# Changing an antibody Fv at its interface with the toxin RelE

Our target is the addiction module toxin RelE from Pseudomonadota: MKVFWTRDAQQDRLDIWEYLASENPGAAAHMDILFSTTAARLRSFPMMGKPGRIPGTRELIPHESYRLVYQIEADVLWVLALVHTSRMWPPLGDDQRHQQ

Our starting binder is an antibody Fv: VH: QVQLVESGGGVVRPGRSLRLSCAASGFTFSNYKMNWVRQAPGKGLEWVAYINARWLTAYYRDSVKGRFTISRDDSKNTLYLQMNSLRTEDTAVYYCARGIDSSTINLKKAGAMEVWGLGTTVTVSS VL: DIVMTQSPLSLSVTPGEPASISCRSSQSLVTEAGEIALDWYLQKPGHSPQLLIYLASKRASGVPDRFSGSGSGTEYTLKISRVEAEDVGVYYCMQSARIPLTFGQGTKLEIK

A model of the two together, with the target as the first chain:
Amino acid sequence: MKVFWTRDAQQDRLDIWEYLASENPGAAAHMDILFSTTAARLRSFPMMGKPGRIPGTRELIPHESYRLVYQIEADVLWVLALVHTSRMWPPLGDDQRHQQ
Amino acid sequence: QVQLVESGGGVVRPGRSLRLSCAASGFTFSNYKMNWVRQAPGKGLEWVAYINARWLTAYYRDSVKGRFTISRDDSKNTLYLQMNSLRTEDTAVYYCARGIDSSTINLKKAGAMEVWGLGTTVTVSS
Amino acid sequence: DIVMTQSPLSLSVTPGEPASISCRSSQSLVTEAGEIALDWYLQKPGHSPQLLIYLASKRASGVPDRFSGSGSGTEYTLKISRVEAEDVGVYYCMQSARIPLTFGQGTKLEIK
Repeated sequence: MKVFWTRDAQQDRLDIWEYLASENPGAAAHMDILFSTTAARLRSFPMMGKPGRIPGTRELIPHESYRLVYQIEADVLWVLALVHTSRMWPPLGDDQRHQQ
Repeated sequence: QVQLVESGGGVVRPGRSLRLSCAASGFTFSNYKMNWVRQAPGKGLEWVAYINARWLTAYYRDSVKGRFTISRDDSKNTLYLQMNSLRTEDTAVYYCARGIDSSTINLKKAGAMEVWGLGTTVTVSS
Repeated sequence: DIVMTQSPLSLSVTPGEPASISCRSSQSLVTEAGEIALDWYLQKPGHSPQLLIYLASKRASGVPDRFSGSGSGTEYTLKISRVEAEDVGVYYCMQSARIPLTFGQGTKLEIK
């Protein structure tokens, strides 16, 4: 199974790295290796995540602070997002957030 | 007929806020990534932000991050841009642009913007 | 940020003659999946931009076959085999390989 990262997921990786590196560059590098290692495991075990909250997606937690969201299309696995586990997921639309 | 119509532009002083709207019709709005692109007078095109369809994550150019918020309401087929703390350098025509269809994960058009609105003008001056 | 550099910035062409516009990126635009994340847009005077070419070489719907795109890596070319009066406007390349999305400076095409 081929594993690819969407442009958005690549940006999520960079944002996480920049956030962590501002405090500890070694921790940032370690976390990024963990994301890479998790993606490599998904090549062999694409179903290791659970069905995601967004229909058609799957999720796993490679580190207690981050959720990896992915989707399988034919014989390709796409990493869609890396989201901090303390953030609301899925994010709400403007109307839902404001309790109209 | 596929159409995007922007509104909400105007003339404001620096530090004020505006909210732009983009009404979509003629396609399944909830399937598409949506962008804002701006053009300062006499200048080139500058991407501002886009928002994903299903999971609604959003991304911004650095110069607007923290000041602008892109959002969408799929029940109203409408894209929004909330612009706070406006600066003179935000003066531009703002275009709404339809990105790729996200109903399947398909990168065959990458980030192509195939449908554009007519634009709405924002002028920030003292 | 990926910097997109267009050349020339201005071009005057006799109707019926070919035109060529170059776009160079500061980084490769080839994605991990092997796709080339480069588009070409035309903005006619007084109009919104319109997509001409996506994925470096694929024509958008309704775009005449006199428009063609080519290139790989960091160098890309838009060619118009026979320029017509309706082709007047500003041409932009844009990359979508990395966020932020970035445009070239534009190339103004005029009829001589």

Let's look at the site. One target helix presents Arg7, Asp8, Gln11 and Asp12 to the antibody. Ile54, Leu80 and Trp89 form a hydrophobic patch, strand residues Phe4, Gln71, Glu73 and Trp78 offer further surface, and Asp94 and Asp95 meet the VH framework.

Every structure and outcome here is a computational prediction, and binding has not been measured. Numbering is sequential along each chain. Binder residues carry a VH or VL label, and unlabelled residues belong to RelE. Each variant is compared with its parent, the best design so far.

## VH Y59R + VH I105W + VL S96Y

VH Tyr59 lies against Asp8 and Gln11 and hydrogen-bonds to Asp12. VH Ile105 contacts Gln71 and Glu73, while the backbone of VL Ser96 bonds to Arg7.

With all three replaced, the variant ranks far worse, and we keep the starting design. No reliable pose emerges, so we can neither read the new contacts nor blame a single change.

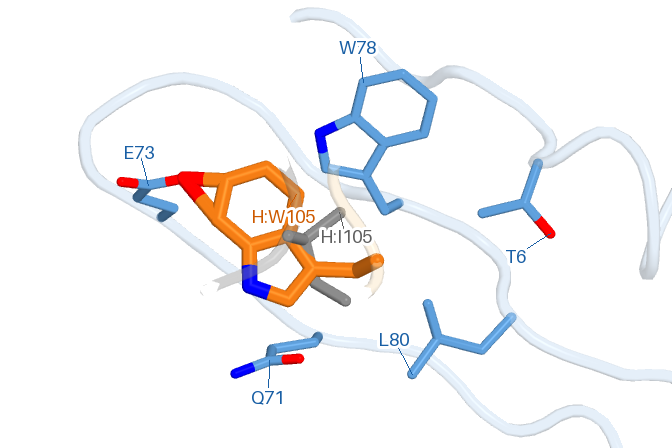
VH I105W near target Gln71, Glu73 and Trp78, with the old side chain in gray, the new one in orange and target residues in blue. Only one of the repeated predictions is pictured each time, with dashes for its possible hydrogen bonds; the discussion ignores those that don't recur across predictions.

## VH K33R + Y50H + Y59T

These positions all face the helix. VH Lys33 forms a salt bridge with Asp8 while sitting near the positive Arg7, VH Tyr50 hydrogen-bonds to both, and VH Tyr59 reaches along to Asp12.

The combination is predicted to be severely damaging, again without a trustworthy pose. Both variants so far remove VH Tyr59, which is suggestive, but neither isolates it.

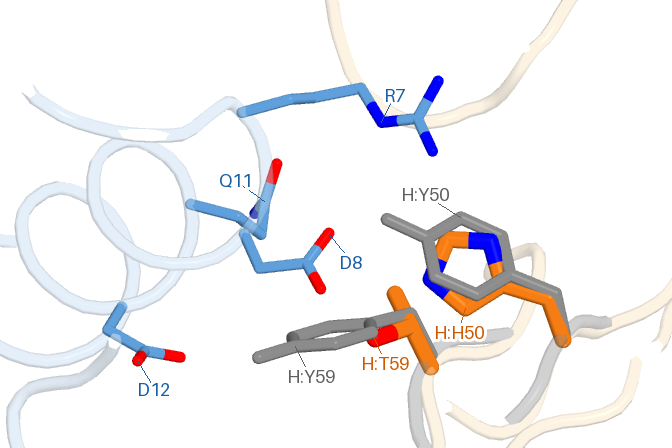
VH Y59T and Y50H, laid onto the parent's pose, beside target Arg7, Asp8, Gln11 and Asp12.

## VH K109D

In CDR-H3, VH Lys109 has no consistent contact with the target. Here its charge is reversed.

The variant ranks better and becomes the parent. VH Asp109 rests against Thr6 and hydrogen-bonds to the backbone of Arg7, while VH Trp55 picks up Ala81. A short carboxylate is well suited to accepting a bond from a backbone NH at the start of a helix, which may explain the gain.

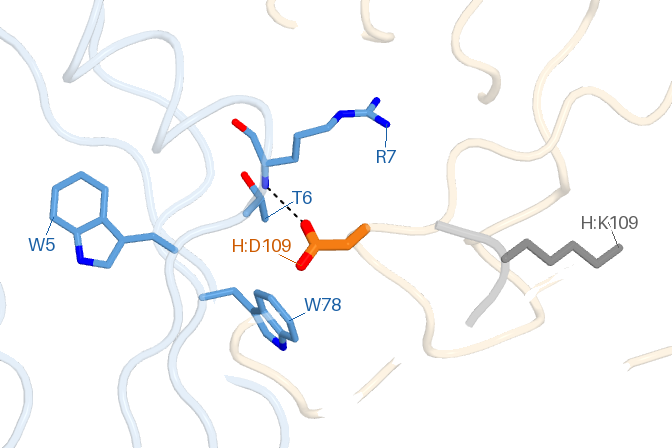
VH K109D near target Thr6 and Arg7, with the old binder laid onto the new pose.

## VH Y50W

VH Tyr50 presses against Arg7 and Asp8, hydrogen-bonding to each. What happens with a larger ring?

Tryptophan ranks worse. It still touches both residues and bonds to Asp8, but the bond to Arg7 disappears. That loss plausibly outweighs the contacts gained elsewhere.

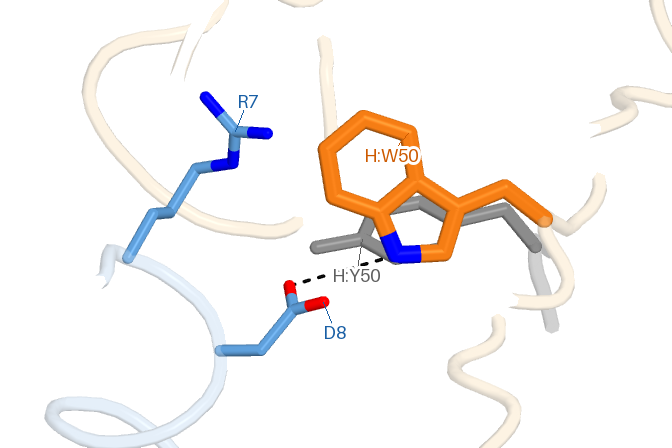
VH Y50W beside target Arg7 and Asp8.

## VH W55M

Now we turn to the hydrophobic patch, where VH Trp55 covers Ile54, Leu80, Ala81 and Trp89.

Methionine is predicted to be advantageous, and we carry it forward. It keeps those partners except Ala81. VH Thr57 now reaches Trp89 and VH Asp109 leans on Arg7, although VH Arg54 eases away from target Ile54. Perhaps a slimmer, flexible side chain lets the loop settle more comfortably.

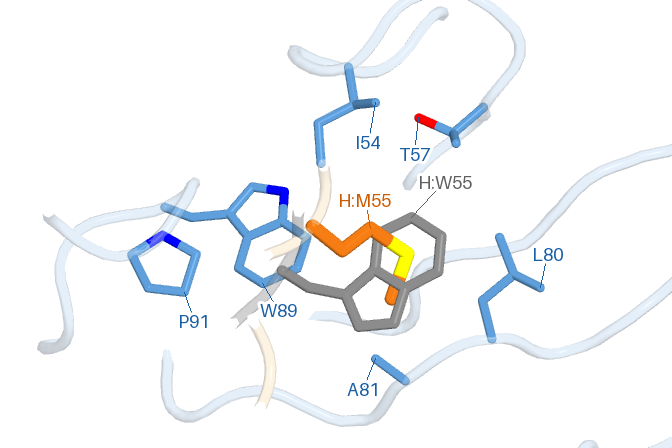
VH W55M among target Ile54, Leu80, Ala81 and Trp89.

## VH M55L

The new VH Met55, in contact with Ile54, Leu80 and Trp89, next becomes leucine.

The ranking is essentially unchanged, so the parent keeps methionine. Leucine meets the same residues, suggesting that either medium-sized hydrophobic side chain fits.

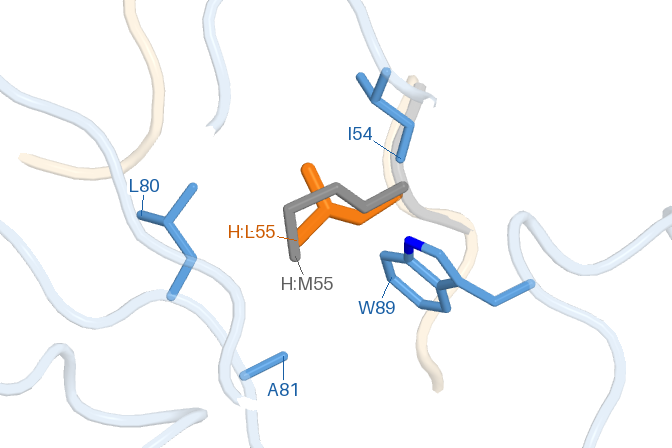
VH M55L with target Ile54, Leu80, Ala81 and Trp89.

## VH Y59G

In this parent, VH Tyr59 lies along Asp8, Gln11 and Asp12, with hydrogen bonds to Asp12 and the Asp8 backbone. Glycine removes the side chain altogether.

This variant ranks far worse. VH Gly59 holds no lasting contact, the pose shifts, and VH Leu56 loses Pro91. The tyrosine appears to anchor the antibody on the helix, though glycine's flexibility could also contribute.

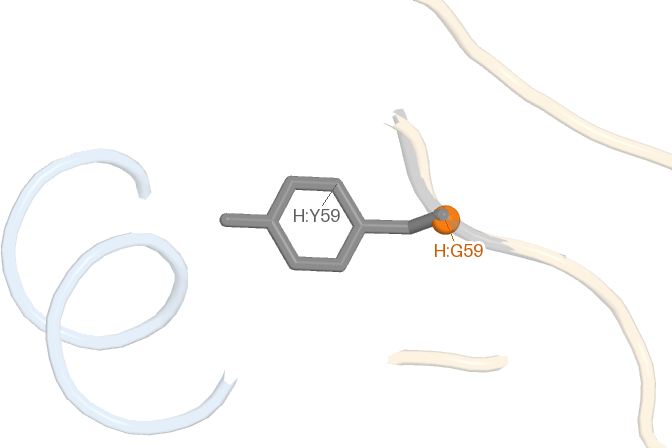
VH Y59G, with the old binder laid onto the new pose and no target residue near enough to draw.

## VH L56D + T57I + A110Q

VH Leu56 sits against Pro91, VH Thr57 sits against Trp89, and VH Ala110 just grazes Arg7.

Together these changes are predicted to be tolerated, with no gain, so the parent stays. VH Asp56 and VH Ile57 keep the same partners, VH Gln110 finds no regular one, and VH Asn52 loses its hydrogen bond to Asp8. The contacts with Pro91 and Trp89 seem to accept varied chemistry, unless opposing effects cancel.

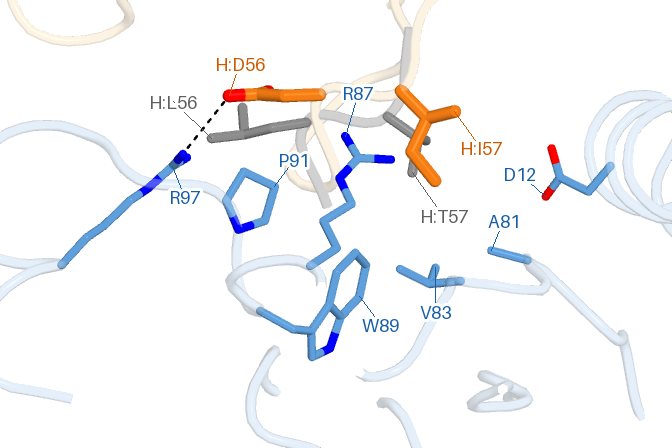
VH L56D and T57I near target Trp89 and Pro91.

## VL S96V

VL Ser96 hydrogen-bonds to Arg7 through its backbone. Here it becomes valine.

The variant ranks level with the parent and is not kept. The bond survives, as we might expect when the serine hydroxyl plays no part in it.

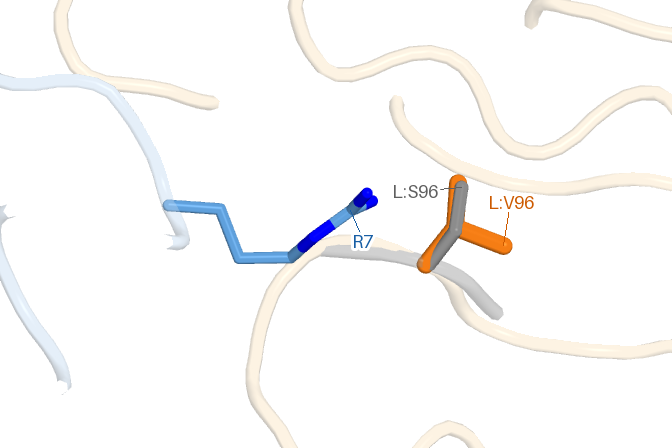
VL S96V beside target Arg7.

## VH Y59V

We return to VH Tyr59 and its contacts with Asp8, Gln11 and Asp12, this time substituting valine.

The change is predicted to be damaging. Valine reaches only Gln11, and the pose moves. VH Thr57 trades Trp89 for a bond to Asp12, while VL loses contacts with Trp5 and Gln11. A small hydrophobic group apparently does more than glycine, but cannot replace tyrosine's reach and hydrogen bonding.

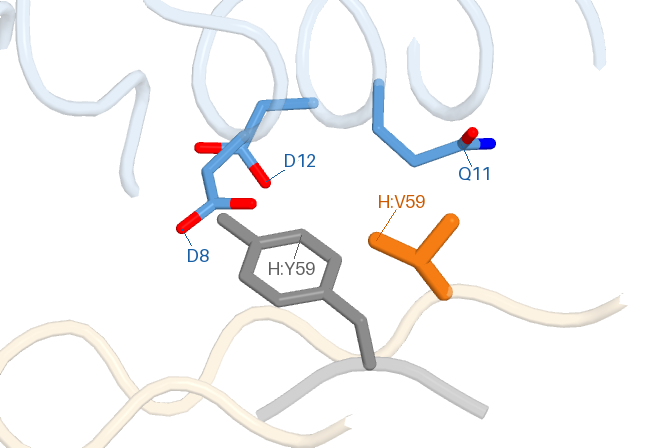
VH Y59V with target Asp8, Gln11 and Asp12.

## VH R54I + VH I105F + VL E32A

VH Arg54 brushes target Ile54, and VH Ile105 contacts Glu73. VL Glu32 rests on Phe4 and hydrogen-bonds to the Trp5 backbone.

This set ranks worse. The new VH isoleucine settles against target Ile54, and VH Phe105 meets Val76 and Trp78 instead of Glu73. VL Ala32 only skims Phe4 and Gln10. Losing the bond to Trp5 is one possible cost, but we cannot separate the three changes.

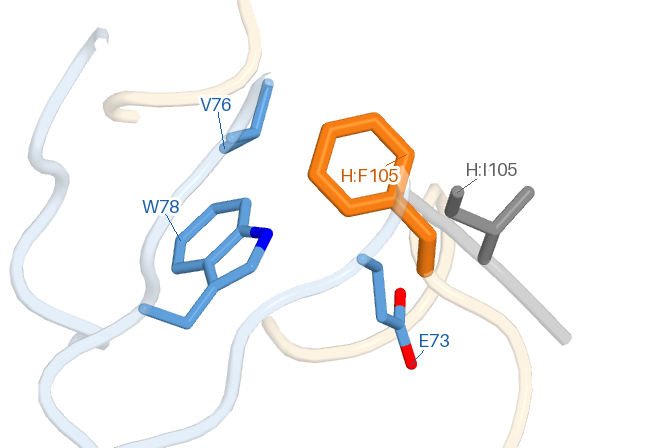
VH I105F near target Glu73, Val76 and Trp78.

## VL A97Y

VL Ala97 makes only glancing contact with Arg7. Tyrosine adds considerable bulk.

The predicted effect is neutral, and the parent stands. The contact remains marginal, so the ring probably lies outside the interface.

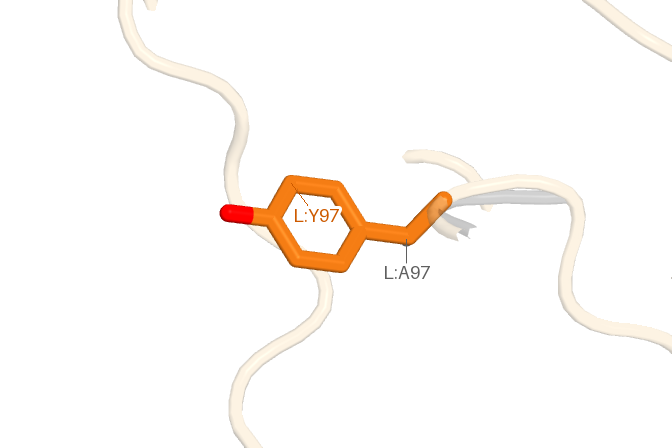
VL A97Y, with no target residue close enough to show.

## VL S96I

VL Ser96, with its backbone bond to Arg7, now becomes isoleucine.

This is predicted to be tolerated, without improving on the parent. As with valine, the bond persists and the side chain adds no target contact.

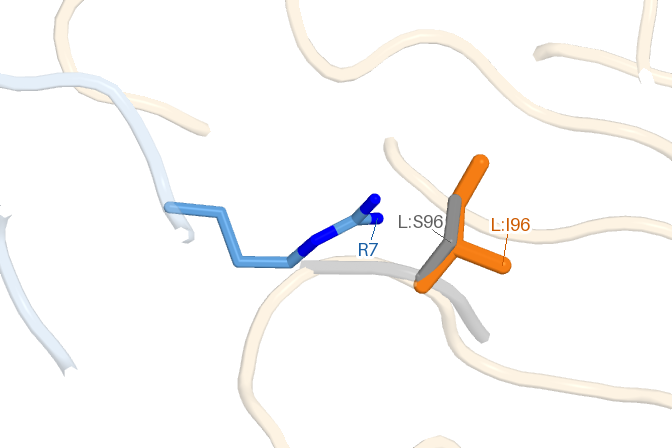
VL S96I next to target Arg7.

## VH M55L + N106E + K108W

VH Met55 occupies the hydrophobic patch, and VH Asn106 has no stable partner. VH Lys108 hydrogen-bonds to Gln71, forms a salt bridge with Glu73, and lies across Trp78 and Leu80.

The variant ranks better, and all three changes enter the parent. VH Leu55 keeps the patch and VH Glu106 meets Trp78, while VH Trp108 only brushes Thr6, Asp8 and Leu80. Elsewhere, VH Arg54 gains hydrogen bonds to Gln71 and the Pro55 backbone, and VH Arg72 bonds to Asp94, backbone to backbone.

Because VH M55L alone is neutral, the CDR-H3 changes probably contribute, perhaps by letting neighbours rearrange. Neither can be credited individually.

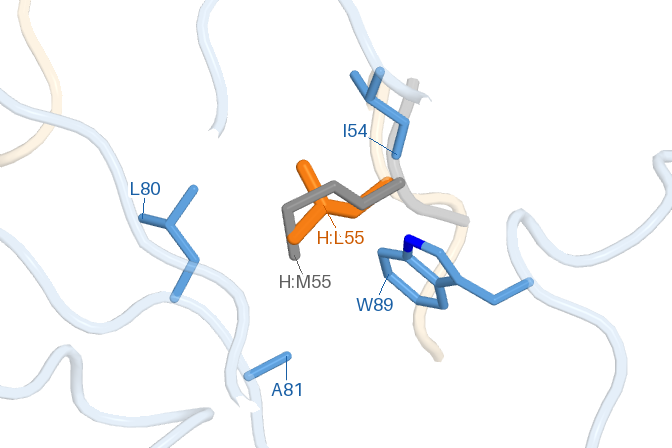
VH M55L among target Ile54, Leu80, Ala81 and Trp89.

## VH R54L + VH T104R + VL R98G

VH Arg54 now bonds to Pro55 and Gln71. VH Thr104 lightly touches Glu73, and VL Arg98 lightly touches Arg7.

Replacing them is predicted to be strongly damaging. VH Leu54 contacts target Ile54 but cannot make arginine's hydrogen bonds. VH Arg104 finds no steady partner, and VL Gly98 remains peripheral. Although VH Trp108 gains a bond to Asp8, VH Leu55, VH Thr57 and VH Ile105 lose contacts. Removal of VH Arg54 is the likeliest cause, though it is not tested alone.

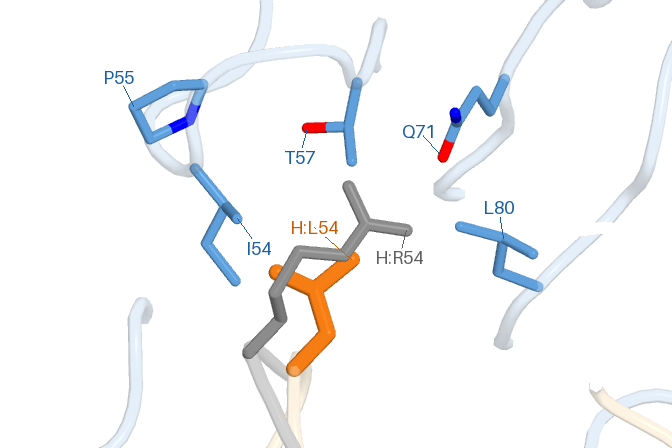
VH R54L near target Ile54, Pro55 and Gln71.

## VH W55L + N106E + K108W + K109D

The best design overall carries these four changes and ranks far better than the start.

Its sequence is: VH: QVQLVESGGGVVRPGRSLRLSCAASGFTFSNYKMNWVRQAPGKGLEWVAYINARLLTAYYRDSVKGRFTISRDDSKNTLYLQMNSLRTEDTAVYYCARGIDSSTIELWDAGAMEVWGLGTTVTVSS VL: DIVMTQSPLSLSVTPGEPASISCRSSQSLVTEAGEIALDWYLQKPGHSPQLLIYLASKRASGVPDRFSGSGSGTEYTLKISRVEAEDVGVYYCMQSARIPLTFGQGTKLEIK

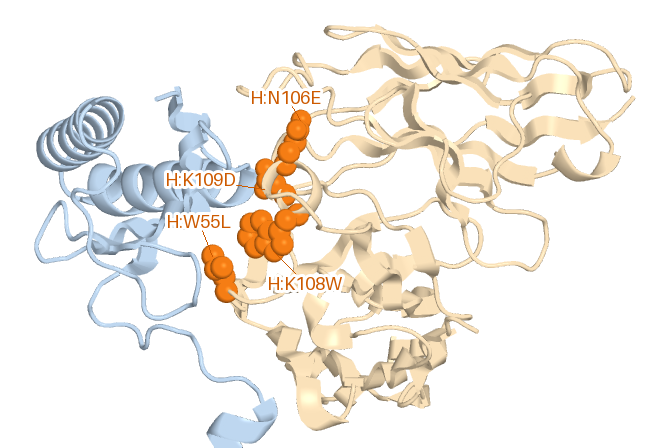
The final complex, with RelE in pale blue, the Fv in pale orange and side chains that differ from the start as orange spheres.

So what does RelE want from a binder? At the helix, the predictions favor tyrosine at VH 59 to span Asp8 through Asp12, tyrosine at VH 50 to bond with Arg7 and Asp8, and aspartate over lysine at VH 109, beside the Arg7 backbone. At the hydrophobic patch, they favor methionine or leucine over tryptophan at VH 55.

With less certainty, because the changes come in groups, they favor keeping the hydrogen bonds of VH Arg54 and VL Glu32, and combining VH Glu106 with VH Trp108. In that setting, VH Ile105 spreads across Gln71, Glu73, Trp78 and Leu80.

The single changes at VL 96 and VL 97 make little difference. What the predictions argue against is shrinking VH Tyr59, enlarging VH Tyr50 to tryptophan and, more tentatively, trading polar contacts for extra hydrophobic surface.